The target was an AMOP domain-containing protein from Euteleostomi.

Target sequence: MSCKSEFLKKYMHKVVNDLPSCPCAYPTEVAYSTAEIYDRIKQKNFRWKDASGPKEKLEIYKPTARYCIRSMLSLESTTLAAQHCCYDDNMQLITRGKGAGTPNLISIEFSAELHYKVDILPWIICKGDWSRYNEARPPNNGQKCTENPSDEDYYKQFQEAREY

Starting nanobody sequence: QVQLQESGGGLVQPGGSLRLSCAASGFTFSDSSMRWYRQAPGEEREFVAFISASGGITNYADSVKGRFTISRDNGKNTLYLQMNSLKPEDTAVYFCVAADIYSGISWGQGTQVTVSS

The predicted pose of the binder on its target:
């Protein structure tokens, strides 16, 4: 799967329609167990688990994120995808830029191996260029949370990525 | 609009006690985890205490453990901080902070606590 793919963009569009919207603040209950959260936009409950541990390698894949969560698969899931949301040190949703969460085409719950091949390997193929990677896997801000980082900080991140 | 209004600050002698309150409106208080932060003159804001939305989980900065107690009343949309055995180093502006999964992070205006002889 290539770093930048028109097919992937179209496929991701279909997949994300059923994924939950990212909470605007990190749901701290996930640090102790999973959290069930009512999604006001999708009008149903979704279960979330923490995705902040050292195996996530946030310093590499989401360098401005302090916490992340992933949505869990359920009997009602129509795809194998998972929503992925990341949060800064103030527990505020990162809505754009290098630390923003990006939807997983294949949930790690279904298969860690397929998740690596489908979601992680393309990031490596992009040579860590979050801006190109995110074109096919746009960060979710369906709840219209406050933009984070600010326009100024986002512009700096984007200029840095383009210079690569 | 999210509103957080702290009260209960003031001047107190070392060893004394104060109870801070934070009245919340404009969001579903029972869905939010809440925090107290403080800021001394010339210093960055410092975490003090955390309480989960249900009130079942609490956490404290090491500097206040055993002296401060965070609590909440979801029926009254109010957060509390009971401060005992106050020391001069507790002097700061204390901020109520809401972390709502739907509206995000909101800060109160702060209330001054001064501990001096």
């Amino acid at each position: 799967m290539s770093c930048k793919s028109e097919f992937l963009k179209k496929y991701m569009h279909k997949v994300v329609n059923d994924l939950p919207s990212c909470p605007c603040a990190y749901p701290t209950e996930v640090a102790y167990s999973t959290a069930e959260i009512y999604d006001r936009i999708k009008q149903k409950n979704f279960r979330w688990k923490d995705a902040s541990g050292p195996k996530e390698k946030l310093e590499i894949y989401k360098p401005t994120a302090r916490y992340c969560i992933r949505s869990m698969l359920s009997l009602e899931s129509t795809t194998l995808a998972a929503q992925h949301c990341c949060y800064d040190d103030n527990m505020q949703l990162i809505t754009r830029g290098k630390g923003a969460g990006t939807p997983n085409l294949i949930s790690i719950e279904f298969s860690a191996e397929l998740h690596y091949k489908v979601d992680i390997l393309p990031w490596i193929i992009c040579k860590g260029d979050w801006s190109r990677y995110n074109e096919a896997r746009p960060p979710n801000n369906g709840q219209k949370c406050t933009e984070n980082p600010s326009d100024e900080d986002y512009y700096k991140q984007f200029q840095e990525a383009r210079e690569y | 609009q999210v509103q957080l209004q702290e009260s209960g600050g003031g001047l107190v002698q070392p060893g004394g006690s104060l109870r801070l309150s934070c009245a919340a409106s404009g969001f579903t208080f029972s869905d939010s985890s809440m925090r107290w932060y403080r800021q001394a003159p010339g210093e960055e804001r410092e975490f003090v205490a955390f309480i989960s939305a249900s009130g079942g989980i609490t956490n404290y900065a090491d500097s206040v453990k055993g002296r401060f107690t965070i609590s909440r009343d979801n029926g009254k949309n109010t957060l509390y901080l009971q401060m005992n055995s106050l020391k001069p180093e507790d002097t700061a502006v204390y901020f109520c902070v809401a972390a709502d999964i739907y509206s995000g992070i909101s800060w109160g205006q702060g209330t001054q606590v001064t501990v001096s002889s």

Every structure and binding outcome here was predicted by computation, and none was measured.

## Variant 1: Gly104→Asn

From what the model said, Gly104→Asn in the binder's CDR3 likely diminished binding sharply relative to the starting design. Gly104 had lightly touched target Cys24 and Ala25, and with asparagine the binder could not be placed reliably. The loop may have run too close to the target to admit a side chain.

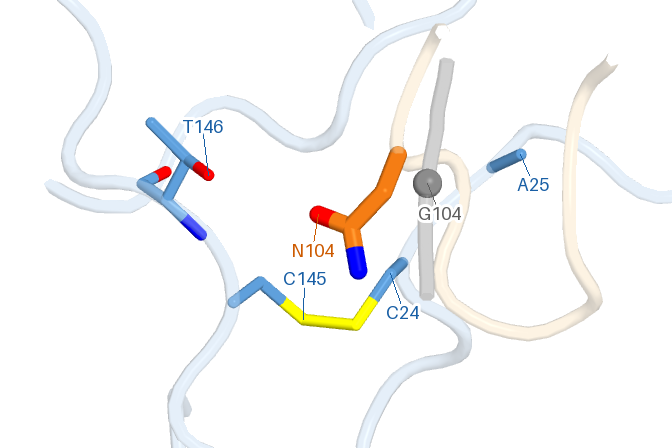
Gly104→Asn overlaid on the earlier pose, with the old residue gray, the new one orange, and target Cys24, Ala25, Cys145 and Thr146 blue. These views use one predicted model apiece and draw its polar contacts as dashes; the text goes by what most predictions agree on, which may be fewer bonds.

## Variant 2: Gly104→Ser

Gly104→Ser left the nanobody a far weaker predicted binder than the starting design. Even this small side chain beside target Cys24 and Ala25 gave no dependable complex. The position probably needed either glycine's minimal size or its unusual backbone freedom.

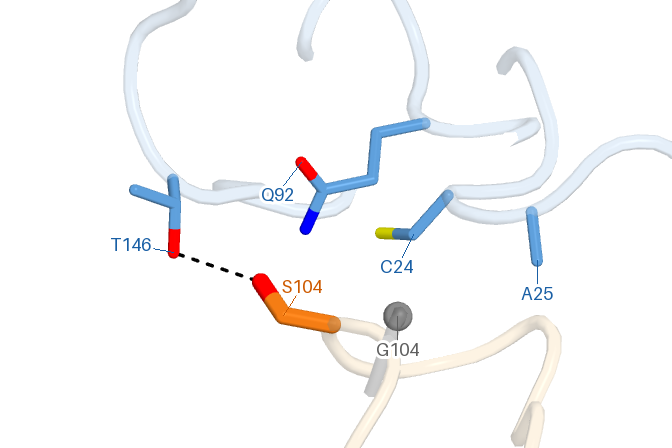
Gly104→Ser with target Cys24, Ala25, Gln92 and Thr146.

## Variant 3: Ser32→Ala/Ser103→Tyr

Our model estimated that Ser32→Ala/Ser103→Tyr did not appreciably change binding, so the starting design remained the current lead. Binder position 32, in CDR1, made no consistent target contact either way. In CDR3, Tyr103 kept serine's glancing contact with target Cys24 and also brushed Arg40, but its ring found no substantial packing.

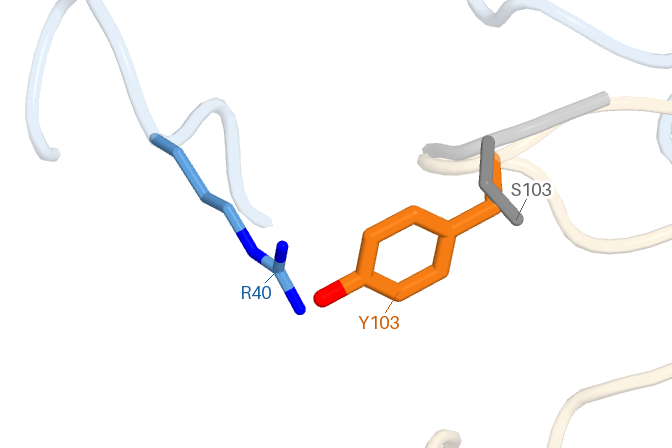
Ser103→Tyr beside target Arg40.

## Variant 4: Ser32→Ala

Judging by the model, Ser32→Ala alone likely enhanced binding, and this variant became the current lead. Neither residue engaged the target steadily, so contacts did not explain the gain, although an effect on CDR1 shape was possible. The comparison with variant 3 suggested that Tyr103 had cancelled the benefit of alanine.

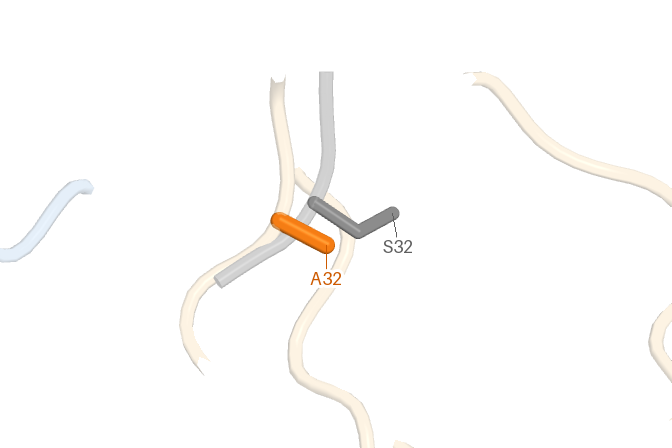
Ser32→Ala, with no target residue near enough to be drawn.

## Variant 5: Ala99→Arg/Asp100→Ile

Ala99→Arg/Asp100→Ile made for a much weaker binder than the current lead in the prediction. In CDR3, Ala99 had grazed target Ala25, and Asp100 both Cys24 and Ala25. The variant had no well-defined binding mode. Crowding by arginine or loss of the aspartate could have disturbed the loop, but the two effects were not separated.

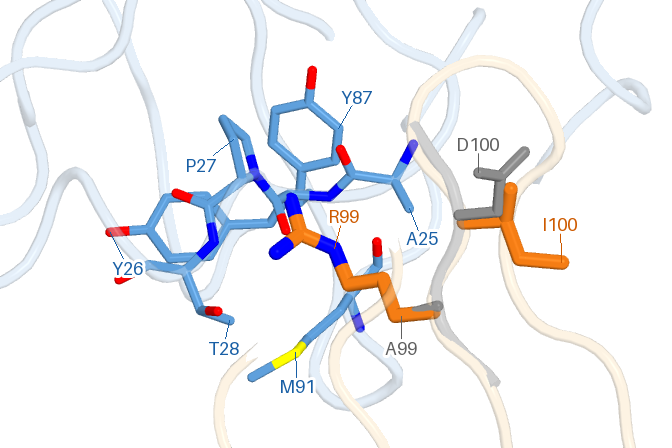
Ala99→Arg/Asp100→Ile overlaid on the earlier pose, with target Ala25, Tyr26, Pro27, Thr28, Tyr87 and Met91.

## Variant 6: Ser33→Asn/Ala53→Asn

Our model estimated that Ser33→Asn/Ala53→Asn greatly diminished binding. Binder Ser33 in CDR1 had just reached target Thr28, while Ala53 in CDR2 had no regular partner. The variant could not be positioned with confidence. Position 33 was the likelier cause, since a larger amide there would have had to fit next to the target.

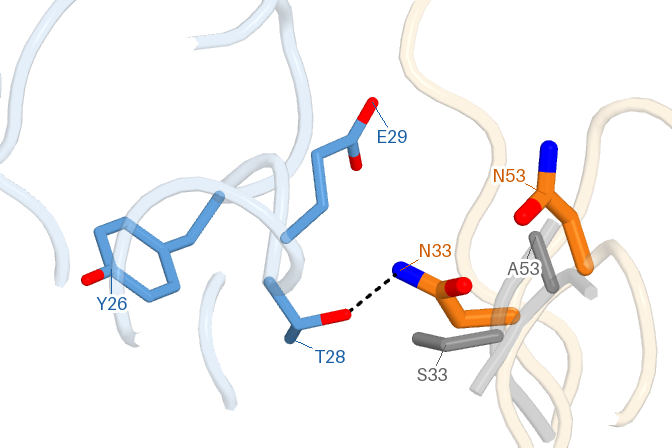
Ser33→Asn/Ala53→Asn with target Tyr26, Thr28 and Glu29.

## Variant 7: Ser54→Arg/Ile105→Glu

According to the model, Ser54→Arg/Ile105→Glu likely weakened binding severely. Ile105 in CDR3 had rested against target Met91 and Gln92, whereas Ser54 in CDR2 had no persistent contact. No convincing complex emerged. Putting a carboxylate against methionine's nonpolar side chain was a plausible cost, though the new arginine may also have contributed.

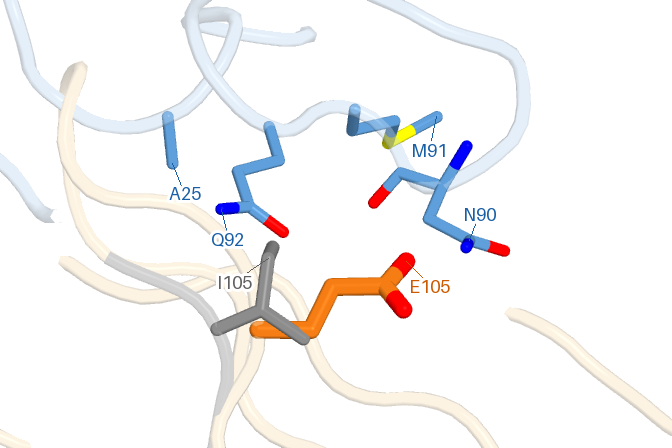
Ile105→Glu overlaid on the earlier pose, near target Ala25, Asn90, Met91 and Gln92.

## Variant 8: Ser33→Arg/Ile101→Arg

Ser33→Arg/Ile101→Arg was predicted to leave the nanobody a far weaker binder, with no settled placement. Ile101 in CDR3 had packed against target Pro23, Pro27 and Ile37 and shared a backbone-to-backbone hydrogen bond with Cys24. A long, charged side chain probably suited that nonpolar patch poorly. The other arginine may have crowded target Thr28, which binder Ser33 had only skimmed.

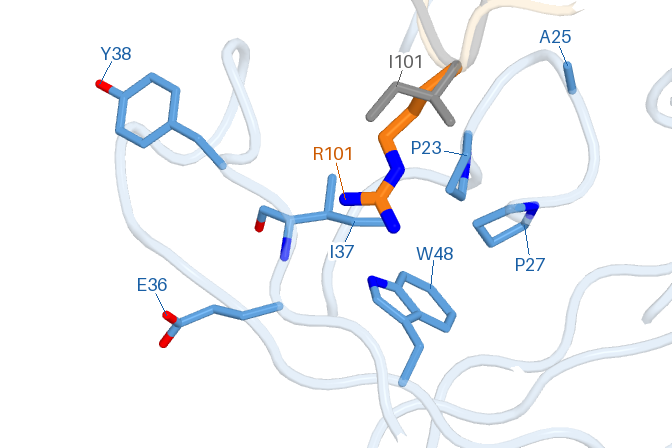
Ile101→Arg overlaid on the earlier pose, among target residues including Pro23, Pro27 and Ile37.

## Variant 9: Tyr102→Asp

Our model estimated that Tyr102→Asp in CDR3 cut binding drastically. The tyrosine had hydrogen-bonded to the backbone of target Tyr38 and lain against Arg40. Although aspartate complements arginine in charge, the variant had no reliable pose. The ring's reach and packing surface apparently mattered more than an opposite charge.

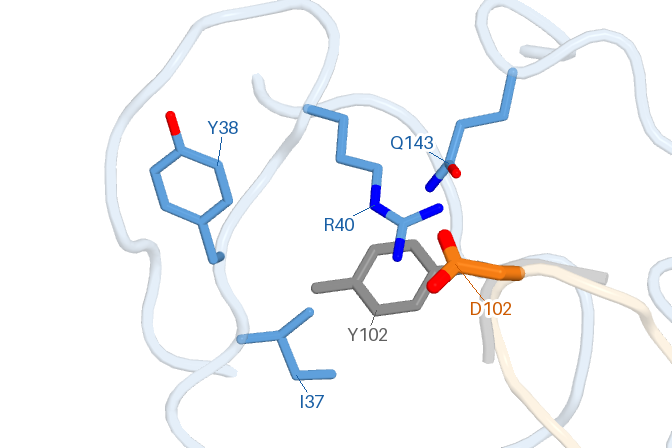
Tyr102→Asp overlaid on the earlier pose, with target Ile37, Tyr38, Arg40 and Gln143.

## Variant 10: Ala53→Asn

From what the model said, Ala53→Asn likely had little or no effect on binding, and it was not carried forward. Asparagine made a faint contact with target Glu29 that alanine had lacked. Its tolerance here pointed to Ser33→Asn as the main liability in variant 6.

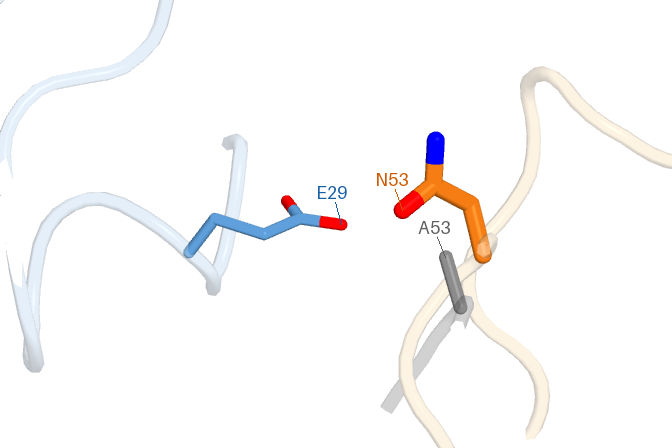
Ala53→Asn beside target Glu29.

## Variant 11: Arg35→Ser/Ala99→Trp

Arg35→Ser/Ala99→Trp left a much weaker binder in the model. Arg35 in CDR1 had leaned on target Met91, and binder Ala99 had lightly met target Ala25. The variant's placement was uncertain. Serine may have been too short to reach the methionine, and tryptophan too bulky for the base of CDR3.

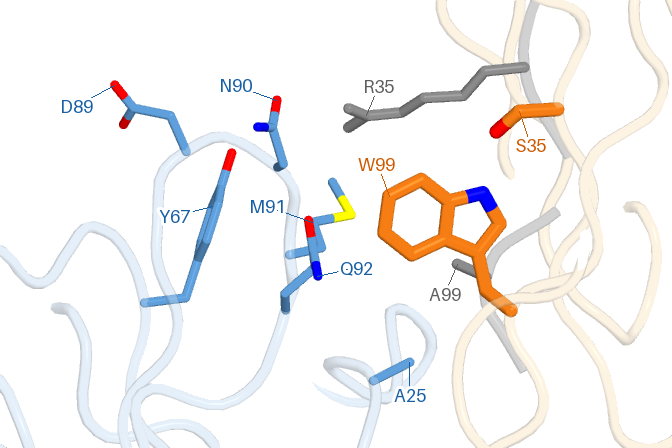
Arg35→Ser/Ala99→Trp with target Ala25, Tyr67, Asp89, Asn90, Met91 and Gln92.

## Variant 12: Arg35→Tyr/Ala53→Met

Our model estimated that Arg35→Tyr/Ala53→Met boosted binding, and both mutations joined Ala32 in the current lead. Tyr35 preserved the packing against target Met91 and added a hydrogen bond to Thr28, a dual role that suits an aromatic ring bearing a hydroxyl. Met53 only brushed target Glu29, where alanine had made no steady contact.

Elsewhere, binder Ser52 gained packing against target Glu29 and binder Asn59 a hydrogen bond to target Tyr32, while binder Ile101 lost its packing with target Pro27. Tyr35 offered the more direct explanation, but neither mutation was tested alone.

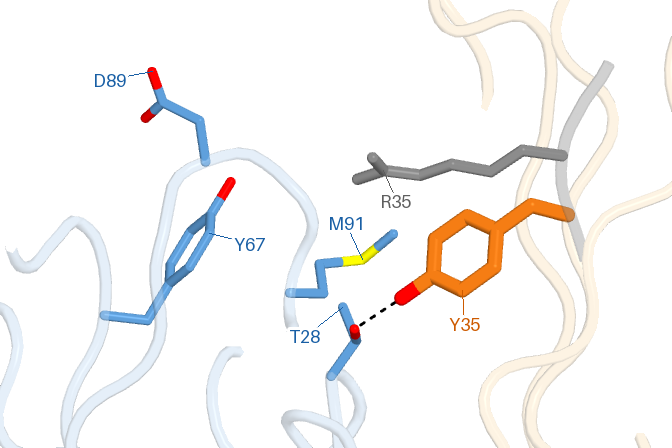
Arg35→Tyr with target Thr28, Tyr67, Asp89 and Met91.

## Variant 13: Ile101→Gln/Gly104→Arg

By the model's account, Ile101→Gln/Gly104→Arg likely reduced binding far below that of the current lead. Binder Ile101 had still packed against target Pro23 and held its backbone bond to Cys24, with binder Gly104 close by. The variant yielded no trustworthy complex. Given the earlier results at position 104, arginine alone might have caused this, and glutamine also put a polar group at a nonpolar contact.

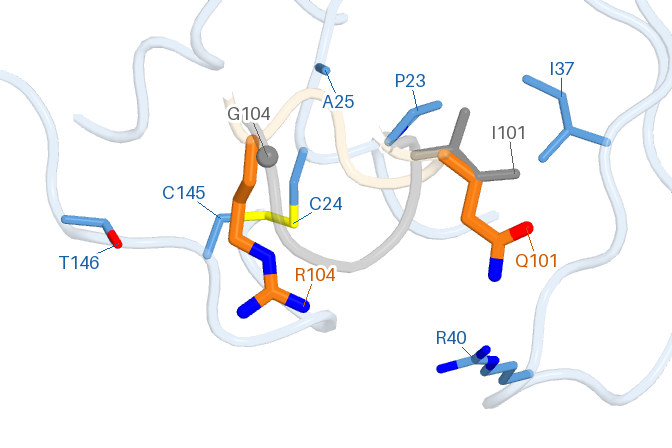
Ile101→Gln/Gly104→Arg overlaid on the earlier pose, among target residues including Pro23, Cys24, Ala25 and Ile37.

## Variant 14: Ile57→Val/Tyr102→Asp

Ile57→Val/Tyr102→Asp left the design a far poorer predicted binder, without a clear docking position. Ile57 in CDR2 had sat against target Tyr32, and binder Tyr102 had still engaged target Tyr38 and Arg40. Because Tyr102→Asp alone had been so damaging in variant 9, this result said little about valine at position 57.

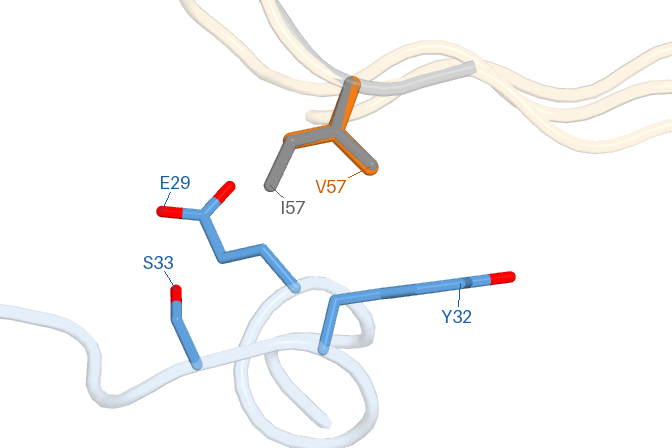
Ile57→Val overlaid on the earlier pose, with target Glu29, Tyr32 and Ser33.

## Variant 15: Asp31→Tyr/Ile105→Leu

Our model estimated that Asp31→Tyr/Ile105→Leu diminished binding. In the current lead, Asp31 in CDR1 formed a salt bridge with target Arg40, whereas Tyr31 found no lasting partner. Ile105 had packed against target Ala25, Met91 and Gln92, and leucine retained only Gln92.

The binder also shifted. Its Tyr35 gave up target Thr28 and Met91 for a hydrogen bond to the Asn90 backbone, and its Ser52 left target Glu29. New packing of binder Phe50 against target Met91, and of binder Met53 against target Pro27, apparently did not compensate. Either the lost charge pair or leucine's different branching could have prompted the move.

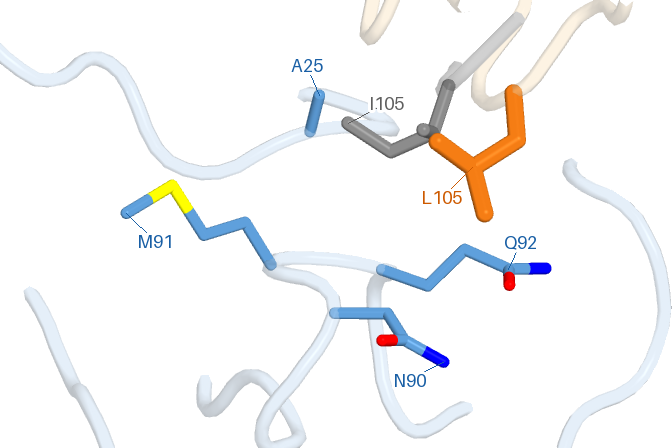
Ile105→Leu with target Ala25, Asn90, Met91 and Gln92.

## Variant 16: Phe50→Leu/Ile105→Val

From what the model said, Phe50→Leu/Ile105→Val likely enhanced binding, and both mutations entered the current lead. Leu50 in CDR2 packed against target Thr28 as phenylalanine had. Val105 gave up packing with target Ala25, kept Met91 and Gln92, and added a hydrogen bond from its own backbone to Gln92. Binder Ser33 also gained a hydrogen bond to target Thr28.

The smaller hydrophobic side chains may have let the surfaces settle into better hydrogen-bonding geometry, though the gain could be assigned only to the pair.

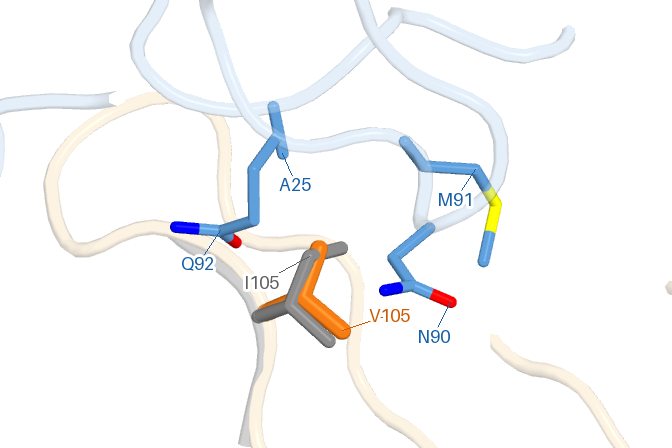
Ile105→Val with target Ala25, Asn90, Met91 and Gln92.

## Variant 17: Asn59→Ile/Gly104→Leu

Asn59→Ile/Gly104→Leu was computed to leave a much weaker binder, with no credible arrangement on the target. Asn59 in CDR2 had both packed against and hydrogen-bonded to target Tyr32, and isoleucine's side chain cannot form such a bond. Binder Gly104 had skimmed target Cys24, Ala25 and Gln92, and replacing it may again have been enough to account for the loss.

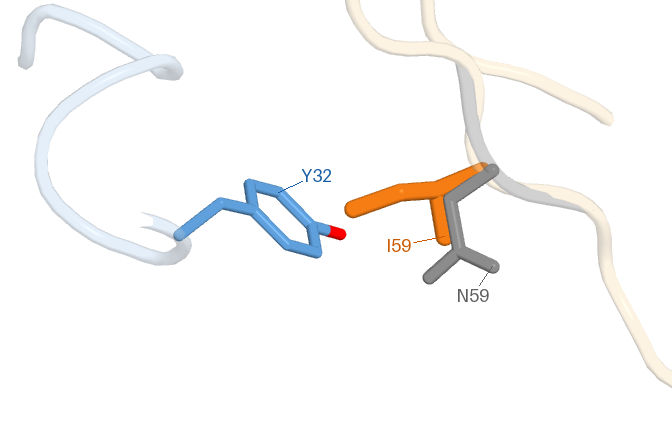
Asn59→Ile overlaid on the earlier pose, beside target Tyr32.

## The resulting design

The best design overall was variant 16, carrying Ser32→Ala/Arg35→Tyr/Phe50→Leu/Ala53→Met/Ile105→Val. It was predicted to bind far better than the starting nanobody, and its interface was modelled with confidence.

Final sequence: QVQLQESGGGLVQPGGSLRLSCAASGFTFSDASMYWYRQAPGEEREFVALISMSGGITNYADSVKGRFTISRDNGKNTLYLQMNSLKPEDTAVYFCVAADIYSGVSWGQGTQVTVSS

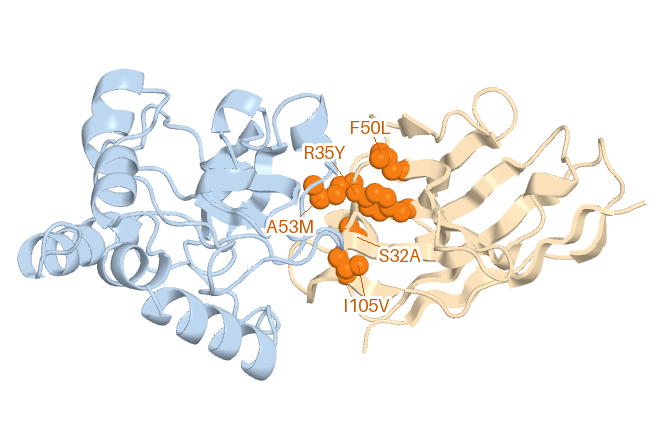
The whole final complex, with the target pale blue, the binder pale orange and the side chains that differ from the start as orange spheres.

## What the target wanted from a binder

In CDR3, the predictions favored a hydrophobic Ile101 against target Pro23 and Ile37, with its backbone bonded to Cys24, and an aromatic Tyr102 reaching target Tyr38 and Arg40. They also favored glycine at 104 and a compact, beta-branched hydrophobic residue at 105, ultimately valine, against target Met91 and Gln92.

In CDR1, they favored an acidic Asp31 opposite target Arg40, a small hydroxyl-bearing Ser33 at target Thr28, and Tyr35 spanning target Thr28 and Met91. Binder Ala32 helped without a steady contact. In CDR2, nonpolar Leu50 covered target Thr28, and Ile57 covered target Glu29 and Tyr32. The binder's small, polar Ser52 and Ser54 met target Glu29, and its Asn59 hydrogen-bonded to target Tyr32. Several of these preferences rested only on modelled contacts or paired mutations, and binder position 53 appeared permissive.

The predictions argued most clearly against adding a side chain at binder position 104 or replacing Tyr102 with aspartate. Less directly, they disfavored larger residues at 33 and 99, polar or charged residues at 101 and 105, and loss of the salt bridge at 31.